# Nanobody variants against a Planctomycetota anti-sigma factor antagonist

Target, an anti-sigma factor antagonist from Planctomycetota: MTTDSLYVTREVGDVTVVSFQQSQILDAMTIERMGTTLKALIEGKANGRFVFDFSHVTYMSSSALGMLIGLQRRILQEQAQLKLCGVRDDIMEVFRITKLDTVFDIYKDIRATTEAFRKNL

Starting nanobody, numbered sequentially along the chain: QVQLVESGGGLVQAGDSLTLSCAASGRTSSLFAMGWFRQHPGKEREFVASIILILDVTYYADSVKGRFTISRDDVKNMVYLQMNSLKPEDTAVYYCAAIDRNSLGIDPEKYDYWGQGTQVTVSS

In silico complex, binder last:
């Protein structure tokens, strides 16, 4: 399984945009690999600016949410910044119920995130 | 919308310990991070320690690492700075500060809420 089947990355200025390609993030081995490779990406760009785009994602397991929390902790440890976008309304409701909406900085879409970074928000 | 009140400053001898407290009031549920900064006479404020409240990620300036510990009590809306092995160089006015949005916790320009400051004086 290549990283490109899990997510693709592109650079928009100094921002690294990670677009998840899997519609359902369920499988434990997939989640572990996703977490490991994204953690390495974050570590490779100290003080980096990252966007995670969930526009293709329709479901996330509790294990996937745990992986995401671990990545945010690493972001903070590296003094980097992470913004999320494209989170479906039903997934957003899970974020609200679990209070993950207070953990993550969430925007409508990629454009909103890059504008926020440009404004140093 | 957030008020911060420091306490616990004073005069101590080199080698002593001291605990600073910061009481937060108002709309504290939206706070993302809290931190401590200090200002030496004639100098700009400098970062001391901070904590990301949601995830308990802590940061320390190199000059205090291993001697100072930041901690919190969510029930009381309190943040503490335990200062051990104090040195004359630690003499400063210590400020509590807070951010209510997702940001790094080490840059004073990102902090919107500030306390009045409490004096710590360490004599040799």
């Amino acid at each position: 399984m290549t990283t490109d089947s899990l997510y693709v990355t592109r650079e928009v200025g100094d921002v690294t945009v990670v677009s998840f390609q899997q519609s359902q993030i369920l499988d434990a081995m997939t989640i572990e690999r996703m977490g490991t490779t994204l953690k390495a990406l974050i570590e490779g760009k100290a003080n980096g600016r990252f966007v995670f785009d969930f526009s293709h994602v329709t479901y996330m397991s509790s294990s996937a949410l745990g992986m995401l929390i671990g990545l945010q902790r690493r972001i903070l440890q590296e003094q980097a910044q992470l913004k999320l976008c494209g989170v479906r309304d039903d997934i957003m409701e899970v974020f609200r119920i679990t209070k993950l909406d207070t953990v993550f900085d969430i925007y409508k879409d990629i454009r909103a995130t890059t504008e926020a970074f440009r404004k140093n928000l | 919308q957030v008020q911060l009140v420091e306490s616990g400053g004073g005069l101590v001898q080199a080698g002593d310990s001291l605990t600073l407290s910061c009481a937060a009031s108002g709309r504290t549920s939206s706070l993302f991070a809290m931190g401590w900064f200090r200002q030496h006479p004639g100098k700009e404020r400098e970062f001391v320690a901070s904590i990301i409240l949601i995830l308990d990620v802590t940061y320390y300036a190199d000059s205090v690492k291993g001697r100072f510990t930041i901690s919190r009590d969510d029930v009381k809306n309190m943040v503490y700075l335990q200062m051990n092995s104090l040195k004359p160089e630690d003499t400063a006015v210590y400020y509590c500060a807070a951010i209510d949005r997702n940001s790094l916790g080490i840059d004073p320009e990102k902090y919107d809420y500030w306390g009045q400051g409490t004096q710590v004086t360490v004599s040799s």

All structures and binding effects described here were computed predictions, not measurements.

## CDR3 and the target's C-terminal region

The first variant carried K110->E in binder CDR3, where the lysine had hydrogen-bonded to the backbone of target N120. Predicted binding was reduced, and the starting design remained the parent. The variant could not be placed reliably on the target. Glutamate cannot donate a hydrogen bond as lysine does, and the loss of that bond or the reversal of charge may have unsettled the complex.

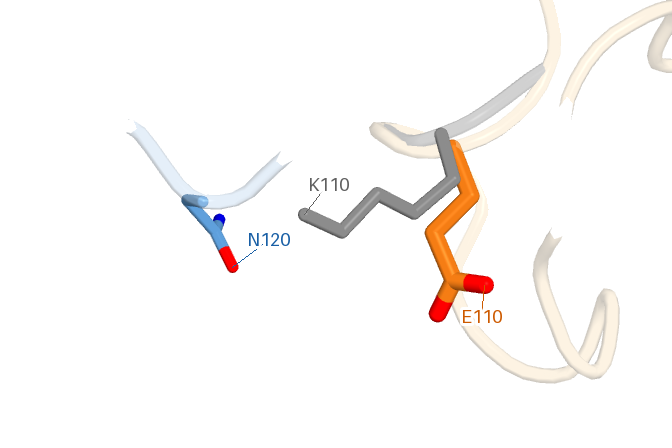
K110->E near target N120, overlaid on the parent's pose, with the old side chain in gray, the new one in orange and target residues in blue. Here and below, any dashes link polar atoms that lie close in one sampled model; only those that persist from model to model count as bonds in the text.

The next variant combined N102->F and I106->S in CDR3. The asparagine had rested against target D105, and the isoleucine had grazed target Q79. The pair was predicted to weaken binding and was dropped. No dependable binding position emerged, so the effect of adding a ring could not be separated from that of removing a hydrophobic side chain.

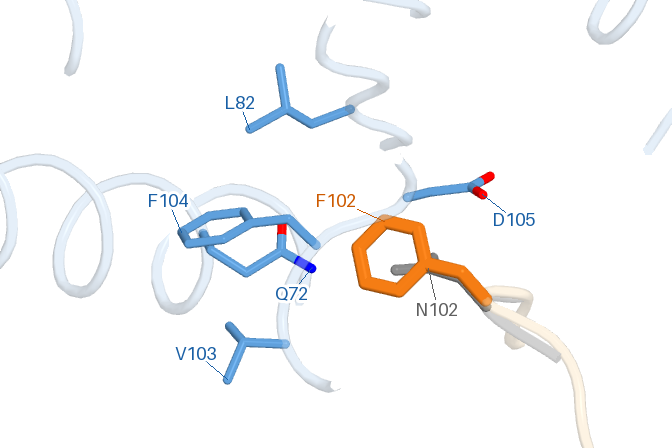
N102->F overlaid on the parent's pose, near target V103, F104 and D105.

L104->F and K110->W placed aromatic rings at two CDR3 positions, where the leucine had packed on target Q79 and the lysine had bonded to the target N120 backbone. Predicted binding was reduced, leaving the parent unchanged. The modelled complex was too uncertain to show what either ring touched. The starting arrangement may have been unable to accommodate the extra bulk.

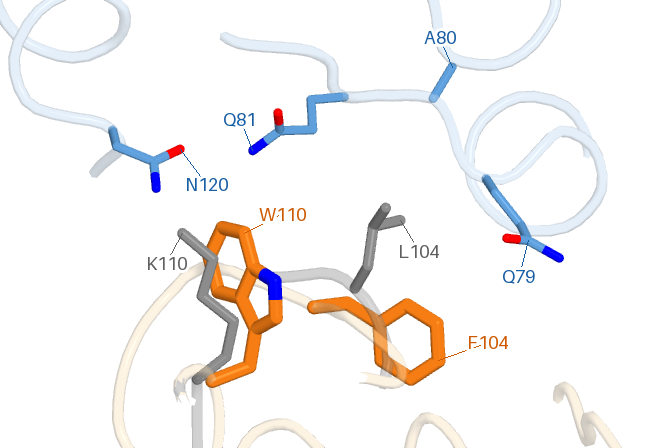
L104->F and K110->W overlaid on the parent's pose, with target Q79, A80, Q81 and N120.

## The CDR loops at the target's helices

Another variant joined L55->I and V57->L in CDR2 with K110->Q. Binder L55 had packed on target Q72, L76 and V103, and its backbone had hydrogen-bonded to target R73. Binder V57 had touched target L76, and K110 had bonded to target N120. These mutations were predicted to diminish binding and were not kept. The variant had no well-defined pose. Although both CDR2 changes preserved hydrophobicity, they altered side-chain shape against a helix, and either that or the loss of the lysine could have been responsible.

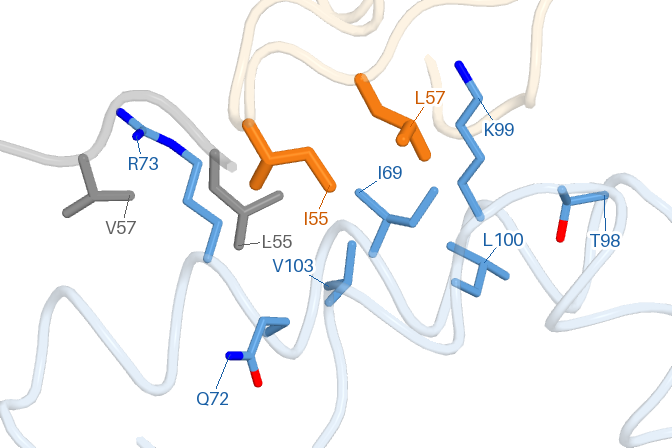
L55->I and V57->L beside target I69, Q72, R73 and V103.

F32->R, I52->Y and N102->F changed a residue in each CDR. In the parent, F32 had lightly brushed target T102 and V103, I52 had packed on target L76, and N102 had lain against target D105. Predicted binding was greatly improved, and this variant became the parent.

Binder Y52 kept the contact with target L76 and added a hydrogen bond to the target V103 backbone. Binder F102 spread across target V103, F104 and D105, while R32 only grazed target T102. Binder I54 lost its packing on target V103, and Y59 lost its packing and hydrogen bond at target L76. The rings plausibly helped by covering hydrophobic surface, with the tyrosine hydroxyl adding a polar anchor, but no mutation could be credited alone. N102->F had also been part of an unfavorable pair, so its accompanying mutations evidently mattered.

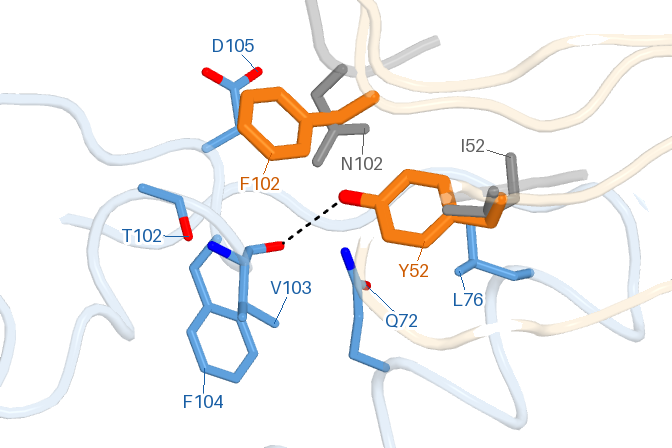
N102->F and I52->Y with target Q72, L76, T102, V103, F104 and D105.

L104->F and K110->W were then introduced into this parent, in which binder L104 packed on target L76 and K110 only skimmed target N120. The pair was predicted to strengthen binding and was carried forward. Binder F104 stayed on target L76, and W110 packed against target N120. Binder S103 gained hydrogen bonds to target Q81 and the target L121 backbone, although binder F102 lost its packing on target V103. The contrast with the starting background suggested that the surroundings had changed: position 104 now faced a leucine, a good partner for a ring, and the lysine no longer had a hydrogen bond to lose.

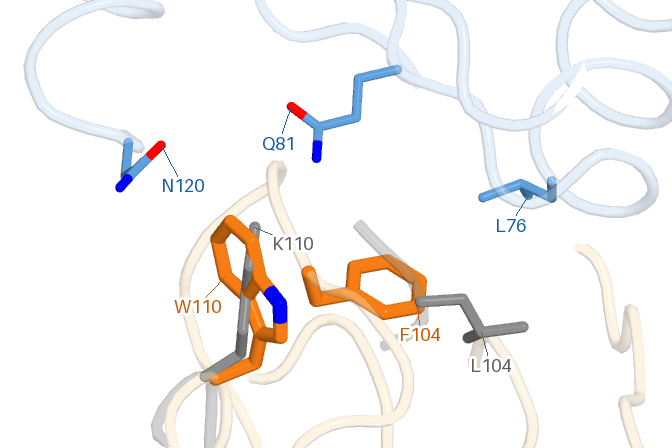
L104->F and K110->W with target L76, Q81 and N120, the parent overlaid on the variant's pose.

The following variant carried R32->K, I54->D and L55->Q. Binder R32 had made marginal contact with target T102, as had I54 with target T102 and V103. L55 had packed among target Q72, R73, L76 and V103, with its backbone bonded to R73. Predicted binding was sharply reduced, and the parent was retained. No reliable complex was obtained. Placing a charge and a polar amide beside target V103 and L76 may have been costly, though the loss of the arginine could also have contributed.

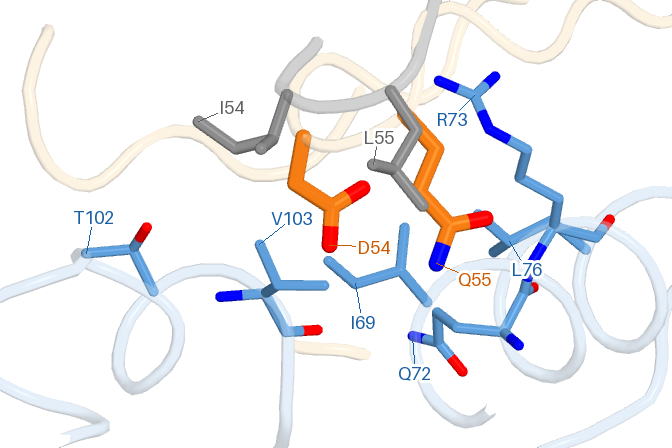
L55->Q and I54->D overlaid on the parent's pose, with target Q72, R73, L76, T102 and V103.

## Contacts around target L76 and Q79

Y59->F, R101->K and F104->N were made together. Binder Y59 had both packed on and hydrogen-bonded to target Q79, R101 had bonded to the target N120 backbone, and F104 had packed on target L76. The combination was predicted to weaken binding and was set aside.

Binder F59 still packed on target Q79 but lacked the hydroxyl for a hydrogen bond. K101 made no persistent contact, N104 only brushed target Q79, and the hydrogen bonds of binder S103 disappeared. Elsewhere, binder R32 bonded to the target T102 backbone, F102 packed on target V103 and W110 on target L121. These gains apparently did not offset the lost polar contacts and the reduced cover of target L76.

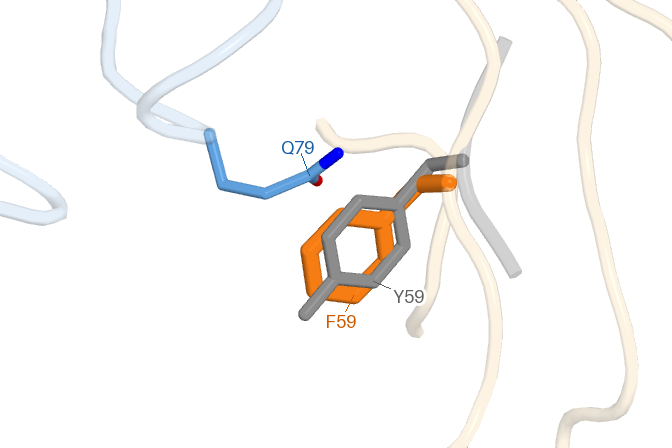
Y59->F beside target Q79.

Y52->E, V57->T and F104->Y each altered a binder residue that had packed on target L76, with V57 also touching target R73 and Q77. Predicted binding was reduced, so the parent stood. The nanobody adopted a different pose, in which neither E52 nor T57 held a stable contact. Binder Y104 instead hydrogen-bonded to the backbone of target V87 and packed on target D89 and M92. Making the surface around target L76 more polar probably removed much of what had favored the original site.

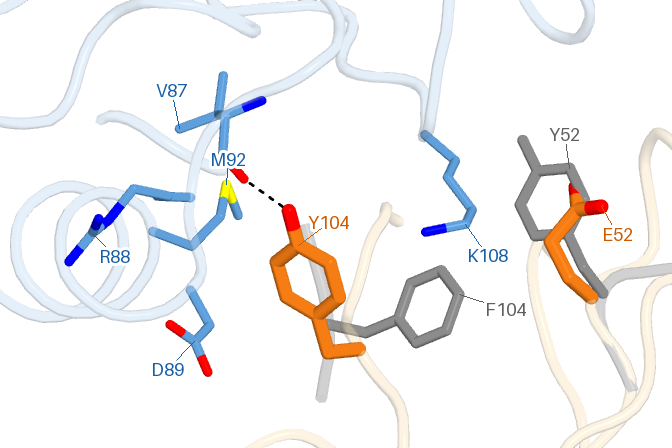
F104->Y and Y52->E with target V87, R88, D89 and M92, the parent overlaid on the variant's pose.

## Contacts around target T102 and V103

R32->N was a single mutation in CDR1, at an arginine that had made only glancing contact with target T102. It was predicted to diminish binding severely and was discarded. The variant had no trustworthy pose, and the arginine's slight contact did not explain so large an effect. Its reach, its charge or a role in supporting neighboring loops may have mattered.

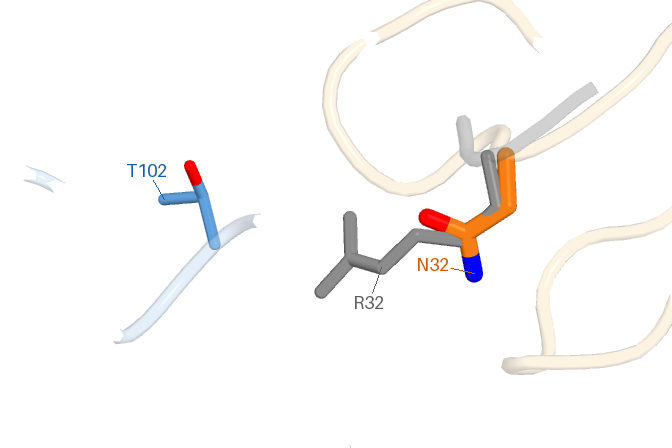
R32->N beside target T102.

I54->S shortened a CDR2 side chain that had sat loosely against target T102 and V103. Predicted binding was improved, and the variant became the parent. Binder S54 packed on target V103, Y52 gained a hydrogen bond to target Q72, and binder F102 regained its packing on target V103. Binder L55 lost its packing on target R73, and S103 lost its hydrogen bonds to target Q81 and L121. A small, uncharged residue may have let the loop settle closer to the target than the branched isoleucine allowed.

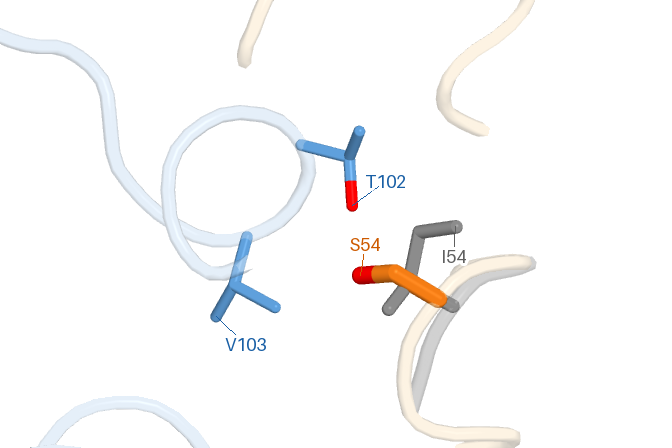
I54->S with target T102 and V103.

R32->F, Y52->I and F102->N restored the starting residues at these binder positions. R32 had grazed target T102. Y52 had packed on target L76 and hydrogen-bonded to target Q72 and the V103 backbone, while F102 had covered target T102, V103, F104 and D105. The reversion was predicted to weaken binding greatly and was not adopted. The nanobody no longer had a well-defined position on the target, suggesting that the later mutations could not substitute for this group.

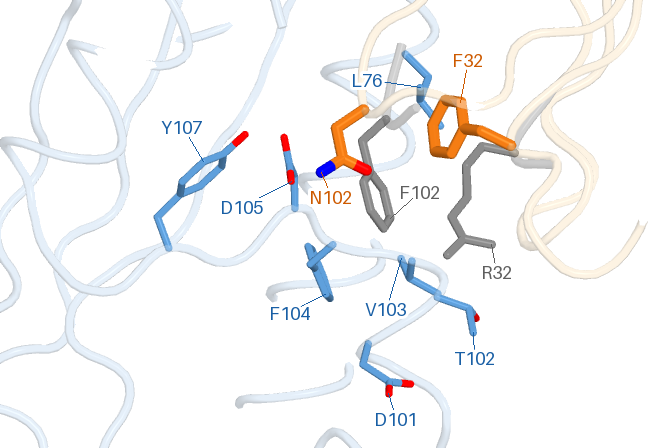
F102->N and R32->F overlaid on the parent's pose, with target T102, V103, F104 and D105.

## CDR3 and CDR2 along the target helix containing L76

I99->T, S103->T and D112->N changed CDR3 residues that had no lasting contact with the target in the parent. Together they were predicted to boost binding, and all were carried forward. Binder T103 lightly touched target L76 and A80, while T99 and N112 still made no consistent contact. Binder R32 now packed on target T102, and L55 recovered its packing on target R73. The direct contacts explained little of the gain, which may have reflected a change in the shape or charge of CDR3.

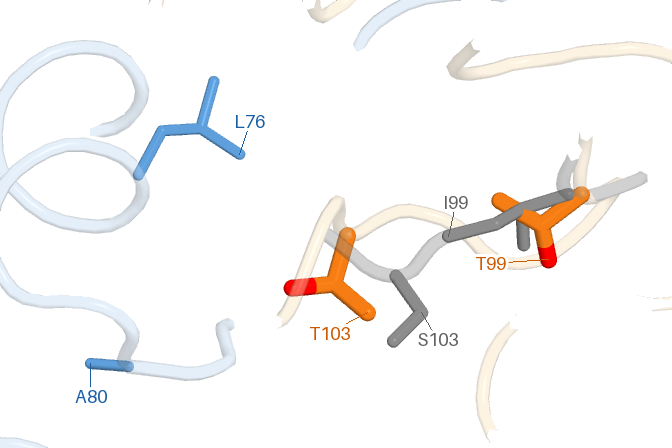
S103->T and I99->T, with target L76 and A80.

L55->S replaced the CDR2 leucine that had packed on target Q72, R73 and V103 and bonded to R73 through its backbone. Predicted binding was strongly reduced, and the leucine was kept. The variant could not be positioned with confidence. Serine could in principle make the same backbone bond, so the loss of nonpolar packing was the likelier cause. This agreed with the unfavorable variants containing isoleucine or glutamine here, although both had carried other mutations.

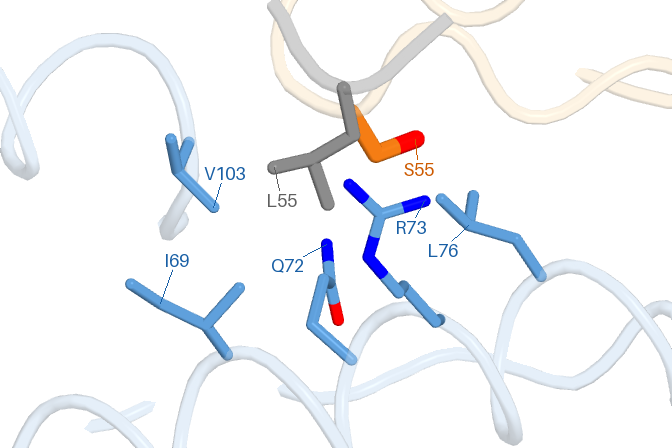
L55->S overlaid on the parent's pose, with target I69, Q72, R73, L76 and V103.

F104->V removed the binder ring that had packed on target L76. Predicted binding was essentially unchanged, and the parent was retained. Binder V104 still packed on target L76, and its backbone hydrogen-bonded to target Q79. A smaller hydrophobic side chain therefore appeared sufficient, perhaps helped by the added bond.

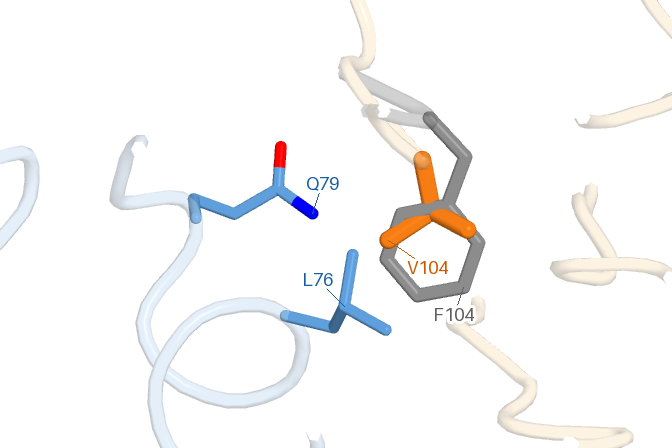
F104->V with target L76 and Q79.

## The interface as a whole

The best design carried F32->R, I52->Y, I54->S, I99->T, N102->F, S103->T, L104->F, K110->W and D112->N. Its predicted binding was greatly improved over the start, and its interface was modelled with confidence.

Final nanobody: QVQLVESGGGLVQAGDSLTLSCAASGRTSSLRAMGWFRQHPGKEREFVASIYLSLDVTYYADSVKGRFTISRDDVKNMVYLQMNSLKPEDTAVYYCAATDRFTFGIDPEWYNYWGQGTQVTVSS

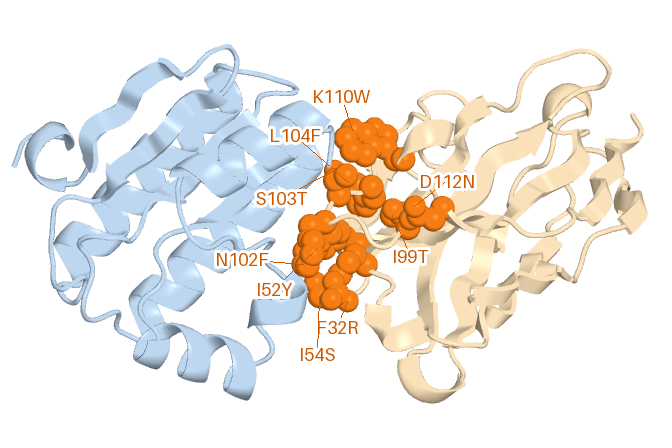
The final complex, with the target in pale blue, the binder in pale orange and side chains that differ from the start as orange spheres.

The predictions favored hydrophobic cover of target L76 and V103, bordered by hydrogen bonds. In CDR2, this meant leucine at 55 against target Q72, R73 and V103, valine at 57 against target R73 and L76, and a small serine at 54. Tyrosine at binder position 52 both packed on target L76 and bonded to target Q72 and the V103 backbone. In CDR3, phenylalanine at 102 covered target T102 through D105, and either phenylalanine or valine served at 104. Arginine was favored at binder position 32 despite its modest contact with target T102.

At the edge of the site, binder Y59 and the I106 backbone met target Q79, R101 bonded to the target N120 backbone, and W110 packed on target Q81. Most of these preferences came from combined mutations, and the F104 and W110 pair helped only once R32, Y52 and F102 were present.

The predictions argued most clearly against serine at binder position 55 and asparagine at 32. They also disfavored combinations that put polar or charged side chains in place of the hydrophobic residues packed around target L76.